# Side-chain edits in a nanobody modeled against a DUF86 domain-containing protein

The starting design is a 124-residue nanobody that sits on a largely helical face of a DUF86 domain-containing protein from Pseudomonadota. All complexes here are computer models, and every binding outcome is a prediction drawn from them.

Target: MNRSDLERLRDAREYVKYAIQDAGGLSAKALAQARQPQHATLFDLVVIGETLNKVSAELKAAAPSLPWKAVTNLRNIIVHSYWLIDLEIVAAVIEKDLDPLLAELTKLIEFVERTGK

Starting nanobody: DVQLVESGGGLVHPGGSLRLSCAASGRTFSIFDMGWFRQAPGKDREFVAAIRGFFPTTYYADSVQGRFTISRDNDKNSVYLQMNSLKPEDTAVYYCAAITNSKGLRKPEEYAYWGRGTQVTVSS

Here is the predicted structure of the unmutated complex.
């Protein structure tokens, strides 16, 4: 399936919102003890990383403030090492990085919408 | 396990420059917060600089602000410390360190993984 960069950005933004909602304001310790929000949040992070990985190199170069490599690497950690996943790393991303990521994605989406796809 | 290996230390004259490198093993590098610390003989280990993993905000000790620059290259799993305008008081063993919890980026006790260190000597 071929999707435009704009479609990928919008999908990623939606899943960032889901990840924030699914984490439910839980601390790292609380999330480690709550299997359902943990698994929902992990899936959301996988979708975010997979979707953003497939954004064109040209668009990534135009928005270097986004953590393109870091989101892909987080997805790879979750998928490749699920049975050994370090929930402290996941919780730190949720607590500190999802709100800035949402803001940066929103800015980039608006830019792409203004300048034509 | 994360393994950290520093390089780039050496002897340099005052006012000179050095670039330290820290090579990290493992797939988690890009989401670790990373720090540089230093320890002169007979002194406590002291914070120098830190950089966050996800959004790479940088932090510096007052004593190095404007002279040192921390950076990272996630493709090479490396953190760098560019040290300019070096002074004799910068002489120390420099350590690279990694942390997943950013509550105490300036605090060595909050860092989980440490390198072996590289010697920097600033002398005439």
């Amino acid at each position: 399936m071929n999707r435009s960069d704009l479609e990928r950005l919008r999908d990623a933004r939606e899943y960032v919102k889901y990840a924030i909602q699914d984490a439910g304001g839980l601390s790292a310790k609380a999330l480690a003890q709550a299997r359902q929000p943990q698994h929902a949040t992990l899936f959301d992070l996988v979708v975010i990383g997979e979707t953003l990985n497939k954004v064109s190199a040209e668009l990534k170069a135009a928005a270097p403030s986004l953590p393109w490599k870091a989101v892909t690497n987080l997805r790879n950690i979750i998928v490749h090492s699920y049975w050994l996943i370090d929930l402290e790393i996941v919780a730190a991303v949720i607590e500190k990085d999802l709100d800035p990521l949402l803001a940066e994605l929103t800015k980039l989406i608006e830019f792409v919408e203004r300048t034509g796809k | 396990d994360v393994q950290l290996v520093e390089s780039g230390g050496g002897l340099v004259h005052p006012g000179g420059s050095l670039r330290l490198s820290c090579a990290a093993s493992g797939r988690t590098f890009s989401i670790f917060d990373m720090g540089w610390f230093r320890q002169a003989p007979g002194k406590d280990r002291e914070f120098v600089a830190a950089i966050r993993g996800f959004f790479p905000t940088t932090y510096y000790a007052d004593s190095v602000q404007g002279r040192f620059t921390i950076s990272r290259d996630n493709d090479k799993n490396s953190v760098y410390l560019q040290m300019n305008s070096l002074k004799p008081e910068d002489t120390a063993v420099y350590y690279c360190a990694a942390i997943t919890n950013s509550k105490g980026l300036r605090k060595p006790e909050e860092y989980a993984y440490w390198g072996r260190g590289t010697q920097v000597t600033v002398s005439s």

Numbering is sequential along each chain, not by an antibody scheme. The nanobody's CDR1 lies against target N73, I77 and I89, its CDR2 sets F54 and F55 on a mostly nonpolar patch around target P67, and its CDR3 reaches target I89 and K96. Framework D75 forms a salt bridge with target K69.

Each step edits the incumbent, the best design so far. Edited residues always belong to the nanobody.

## 1. Positions 27, 28, 52 and 54

The edits are R27→H, T28→E, R52→Q and F54→K. R27 grazes target I77, T28 contacts I77 and I89, R52 pairs with D97, and F54 covers P67, A70, V71, L74, V93 and D97.

The variant ranks lower and has no reliable pose. Placing charges against nonpolar surface while removing a salt bridge is a plausible cause.

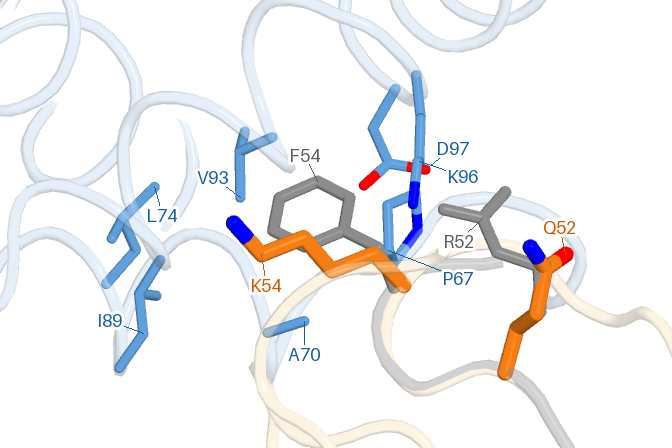
F54→K and R52→Q overlaid on the earlier pose near target P67, V93 and D97, with old side chains gray, new ones orange and target residues blue. In every panel, a dashed line is a polar contact in that particular model; the discussion ignores those that don't recur across predictions.

## 2. Positions 55 and 103

F55→W enlarges a ring lying on target P67, D97, P100, L101 and E104, while K103→F replaces a lysine that brushes K96.

The calculation disfavors the pair and finds no convincing placement. Tryptophan may fit the patch poorly, though its effect is not isolated.

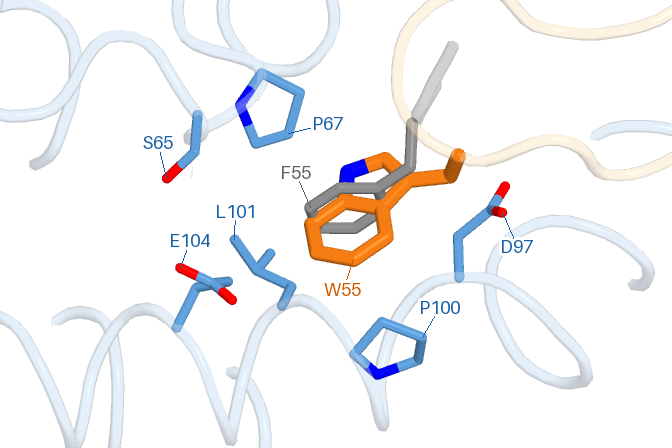
F55→W beside target P67, P100, L101 and E104.

## 3. Positions 52, 55 and 103

R52→F, F55→L and K103→S alter the salt bridge to target D97, the ring on P100 and L101, and the light contact with K96, respectively.

This design ranks lower, its pose uncertain. Losing both the charge pair and the broad ring at 55 could account for that.

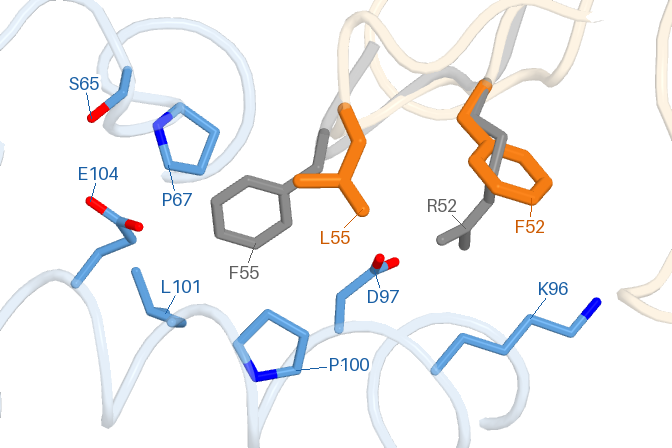
F55→L and R52→F overlaid on the earlier pose near target K96, D97, P100 and L101.

## 4. Positions 30, 31, 102 and 103

This step combines S30→D, I31→L, S102→K and K103→E. S30 hydrogen-bonds to target N73 and I31 contacts I77 and I89; S102 hydrogen-bonds to K96, which K103 only skims.

The ranking is essentially unchanged, and the incumbent stays. D30 meets target A70, L31 meets L74 and I89, and E103 rests on K96 but near the like-charged E95. Both hydrogen bonds disappear, so gains and losses may cancel.

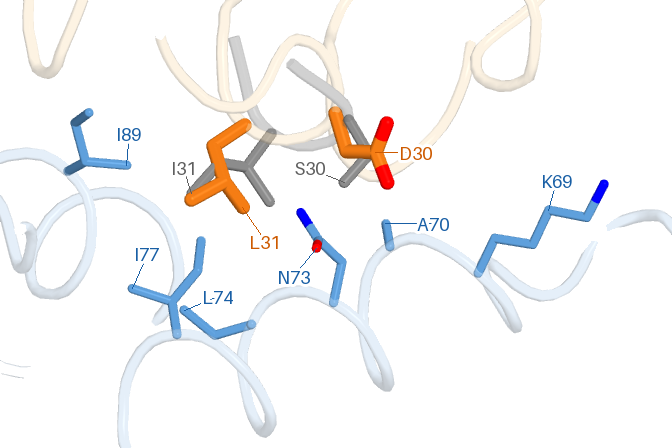
I31→L and S30→D near target A70, N73, L74 and I89.

## 5. Positions 27, 31, 52 and 100

Next come R27→L, I31→M, R52→W and T100→M. The outgoing residues touch target I77 (R27, lightly, and I31), I89 (I31 and T100), and K96 and D97 (R52).

The set is disfavored, and no dependable pose emerges. A bulky tryptophan may be ill suited to the charged K96 and D97.

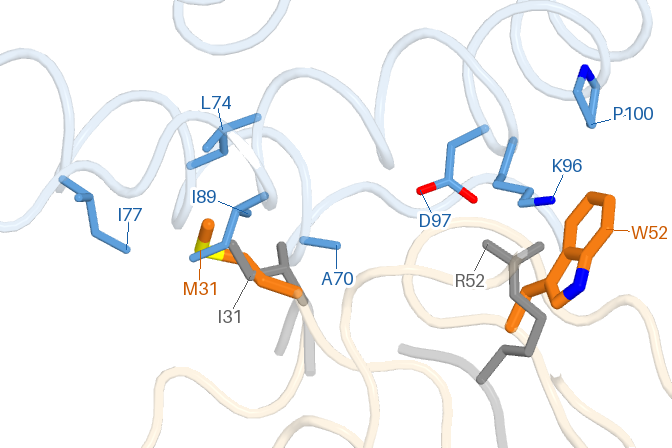
I31→M and R52→W near target I77, I89, K96 and D97.

## 6. Positions 30 and 100

S30→L removes the hydroxyl bonded to target N73, and T100→K lengthens a side chain resting on I89.

The variant ranks higher and becomes the incumbent. L30 still contacts target N73, while K100 keeps I89 and adds a salt bridge to D86. Nanobody N101 gains target A92 and a hydrogen bond to K96, although F55 loses its packing on D97 and S102 on K96. The new charge pair is a likely contributor.

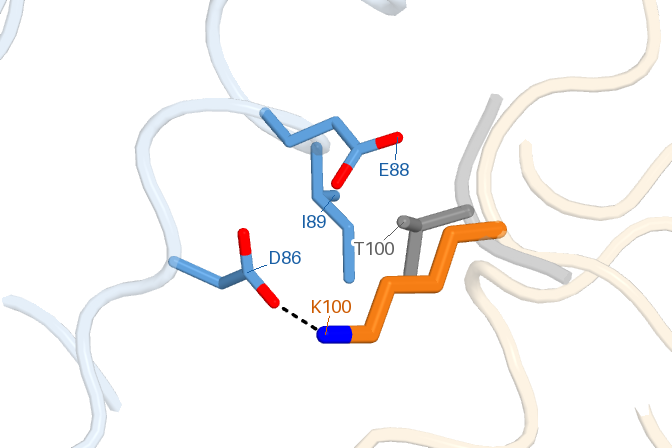
T100→K beside target D86, E88 and I89.

## 7. Positions 30, 31, 57 and 101

The edits are L30→E, I31→Y, T57→D and N101→G. L30 touches target N73, I31 now only I89, and N101 both A92 and K96; T57 has no stable partner.

The calculation favors this design, and all four edits carry forward. Y31 spreads over target A70, L74 and I89 and hydrogen-bonds to the backbone of A70 and L74, while E30 bonds to N73. D57 stays out of contact and G101 makes little. Tyrosine's combination of ring and hydroxyl probably matters most.

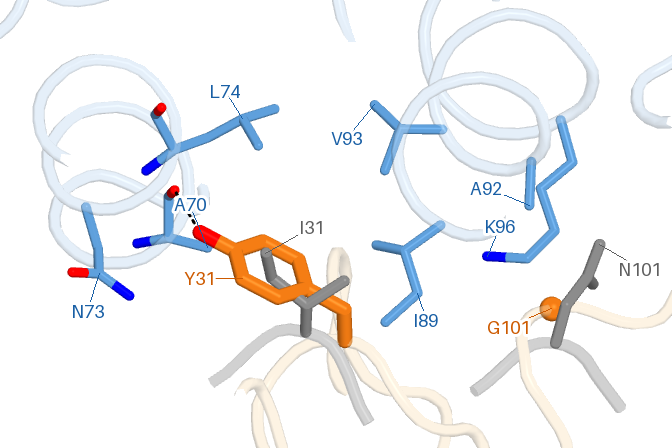
I31→Y and N101→G near target A70, L74, I89, A92 and K96.

## 8. Positions 27, 32, 54 and 102

R27→G, F32→I, F54→I and S102→A are made together. R27 now lies on target L84, F32 and S102 graze I89 and K96 respectively, and F54 spans P67, A70, V71, V93 and D97.

The result ranks lower. I54 misses target A70 and V71, perhaps because a short, branched side chain lacks reach. G27 and I32 make no lasting contact, T28 leaves target I89, and K100 loses a salt bridge it had formed with E88. A102 does settle on E95 and K96.

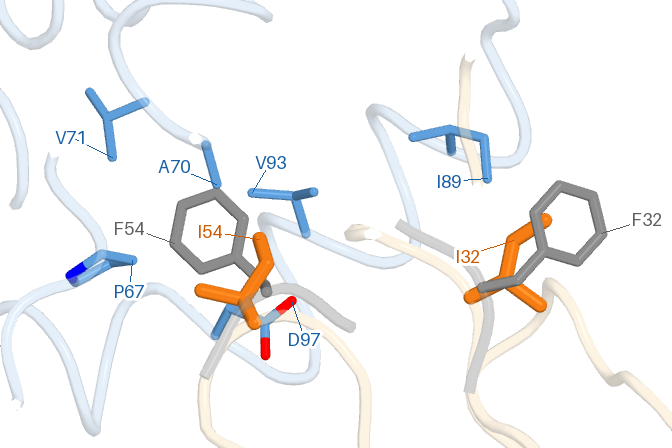
F54→I and F32→I near target P67, A70, V71, I89 and V93.

## 9. Positions 28, 31 and 52

This step makes T28→K, Y31→H and R52→K. T28 rests on target I89, Y31 bonds to the A70 and L74 backbone, and R52 now sits near the like-charged K96.

The calculation disfavors the variant. H31 keeps the bond to target A70 but not to L74, K28 leaves I89, K52 only skims D97, and F55 loses E104. These losses seem to outweigh the gains, which include a salt bridge from R27 to target D86.

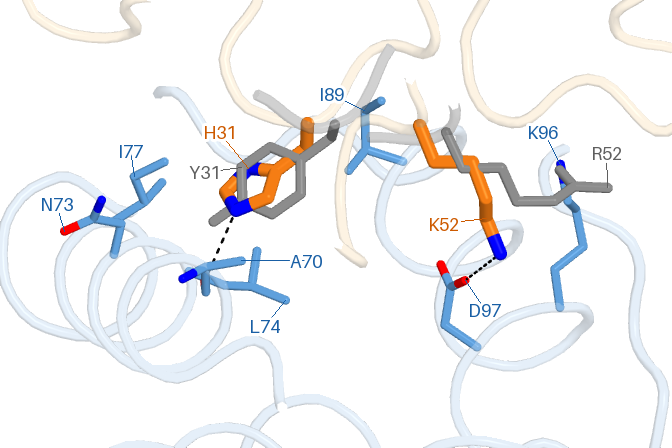
Y31→H and R52→K near target A70, L74, K96 and D97.

## 10. Positions 31, 52, 55 and 101

Y31→L and F55→L replace rings lying on target L74 and P100, respectively. R52→H and G101→S alter residues near K96.

The design ranks far lower and cannot be placed with confidence. Giving up two well-packed aromatics at once is the likeliest explanation.

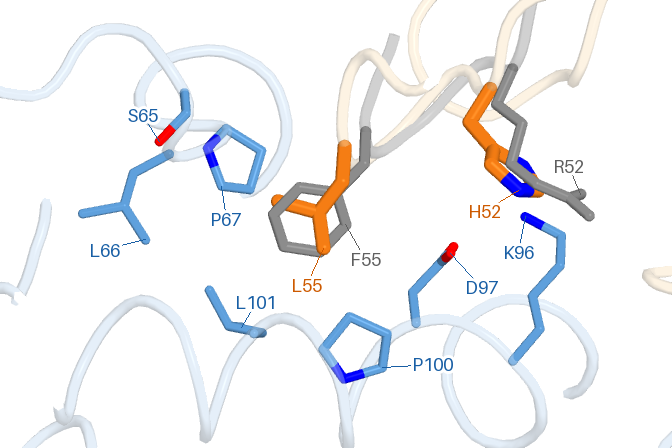
F55→L and R52→H near target P67, K96, D97, P100 and L101.

## 11. Positions 31, 32, 54 and 102

Y31→N and F54→A shrink the residues covering target A70, V71, L74 and V93. F32→L and S102→D change marginal contacts with I89 and K96.

This set is strongly disfavored, with no credible pose. Asparagine and alanine are presumably too small to cover that nonpolar surface.

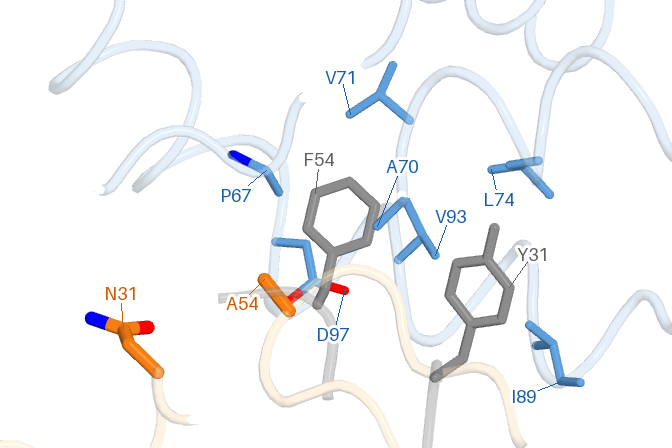
F54→A and Y31→N near target A70, V71, L74 and V93.

## 12. Positions 27, 30, 31 and 100

The edits are R27→D, E30→M, Y31→F and K100→A. R27 contacts target L84, E30 bonds to N73, Y31 bonds to the A70 and L74 backbone, and K100 pairs with D86 and E88.

The variant ranks lower. F31 and M30 pack against the target, but the hydrogen bonds and salt bridges are gone; D27 merely brushes I77, and A100 I89. Packing alone apparently does not replace these polar interactions.

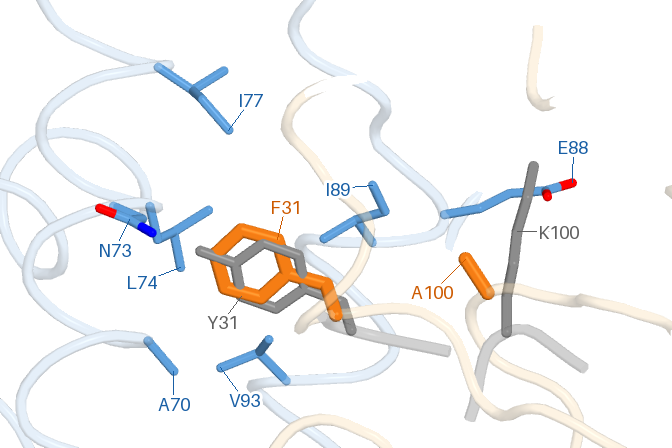
Y31→F and K100→A near target A70, L74, E88 and I89.

## 13. Positions 32, 54 and 102

F32→R and S102→A replace residues that graze target I89 and K96. F54→M exchanges the ring on P67, A70, V71, V93 and D97 for a flexible chain.

Ranking higher, this design becomes the incumbent. M54 keeps all those contacts, as isoleucine did not. R32 lies on target I89 and takes over the D86 salt bridge from K100, which leaves I89 to rest on E88. A102 meets target A92 and E95, Y31 gains V93, and R27 bonds to S81. Since S102→A also appeared in step 8, the edits at 32 and 54 more plausibly explain the gain.

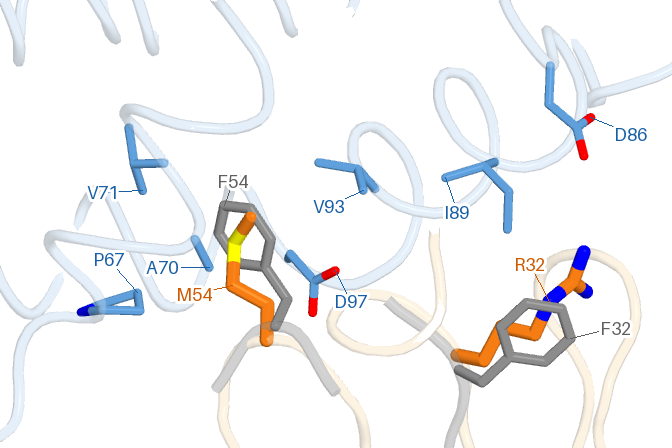
F54→M and F32→R near target P67, V71, D86, I89 and V93.

## 14. Positions 31 and 100

Y31→L replaces a tyrosine that covers target A70, L74, I77, I89 and V93, and K100→S shortens the lysine on E88.

The pair is disfavored by the calculation. L31 loses the backbone hydrogen bonds along with target I77 and V93, S100 makes only glancing contacts, and T28 slips off I89. Both new side chains are probably too short.

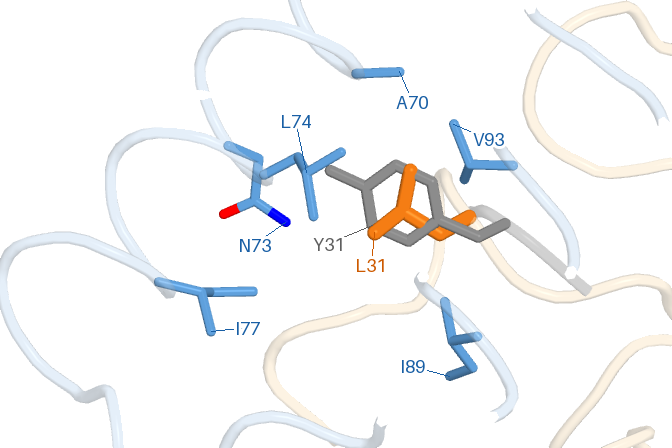
Y31→L beside target A70, L74, I77, I89 and V93.

## 15. Positions 27, 30, 99 and 103

R27→S and E30→L remove hydrogen bonds to target S81 and N73. I99→L and K103→G change residues with no persistent target contact.

The variant ranks higher, and its edits are kept. L30 packs against target K69, A70 and N73, and Y31 picks up a hydrogen bond to N73. Closer CDR1 packing may explain the gain; S27, L99 and G103 have no stable contacts to reveal their share.

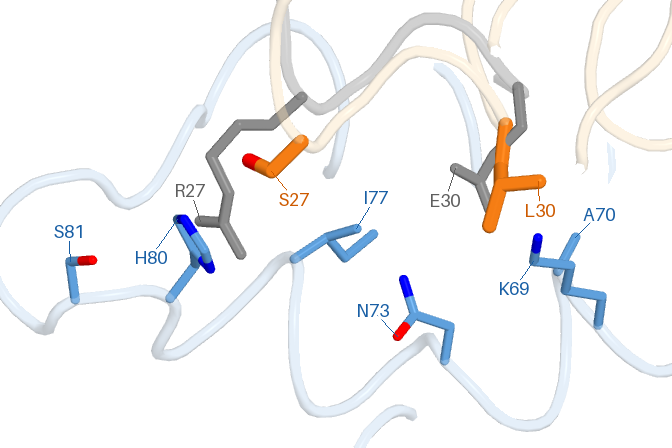
E30→L and R27→S near target K69, A70, N73 and S81.

## What the predictions favor on this target

The design from step 15 is the best overall. It ranks far higher than the start, and its modeled interface is moderately confident.

Final nanobody: DVQLVESGGGLVHPGGSLRLSCAASGSTFLYRDMGWFRQAPGKDREFVAAIRGMFPDTYYADSVQGRFTISRDNDKNSVYLQMNSLKPEDTAVYYCAALKGAGGLRKPEEYAYWGRGTQVTVSS

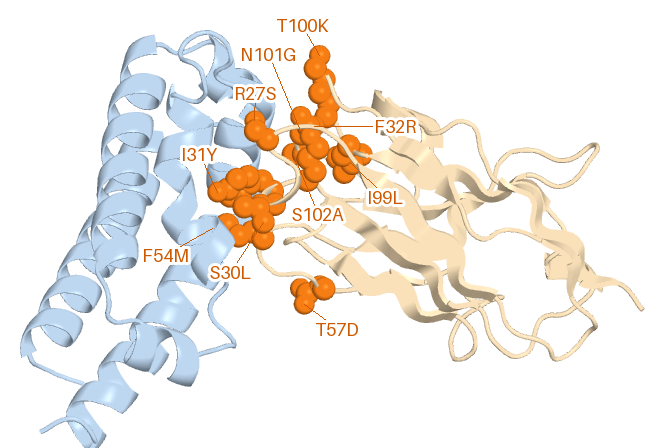
The final complex, with the target pale blue, the nanobody pale orange and side chains that differ from the start as orange spheres.

Because edits came in groups, individual preferences are inferences. The predictions favor tyrosine at nanobody position 31, covering target A70, L74, I77, I89 and V93 while hydrogen-bonding to the backbone. They also favor a long nonpolar residue at 54, methionine or phenylalanine, over target P67, A70 and V71, and phenylalanine at 55 on P100 and L101. Beside these, T28 suits target I89 and L30 suits N73.

Around this core, the models favor complementary charges: nanobody R32 with target D86, K100 near E88, and the unedited D33 and D75 with K96 and K69.

The edits to avoid are smaller or hydroxyl-free residues in place of Y31, short or charged ones at 54, charges at 28, and truncation of K100. Every variant that replaced F55 or R52 also ranks lower, although R52 ends beside the like-charged target K96 and its contacts do not explain that pattern.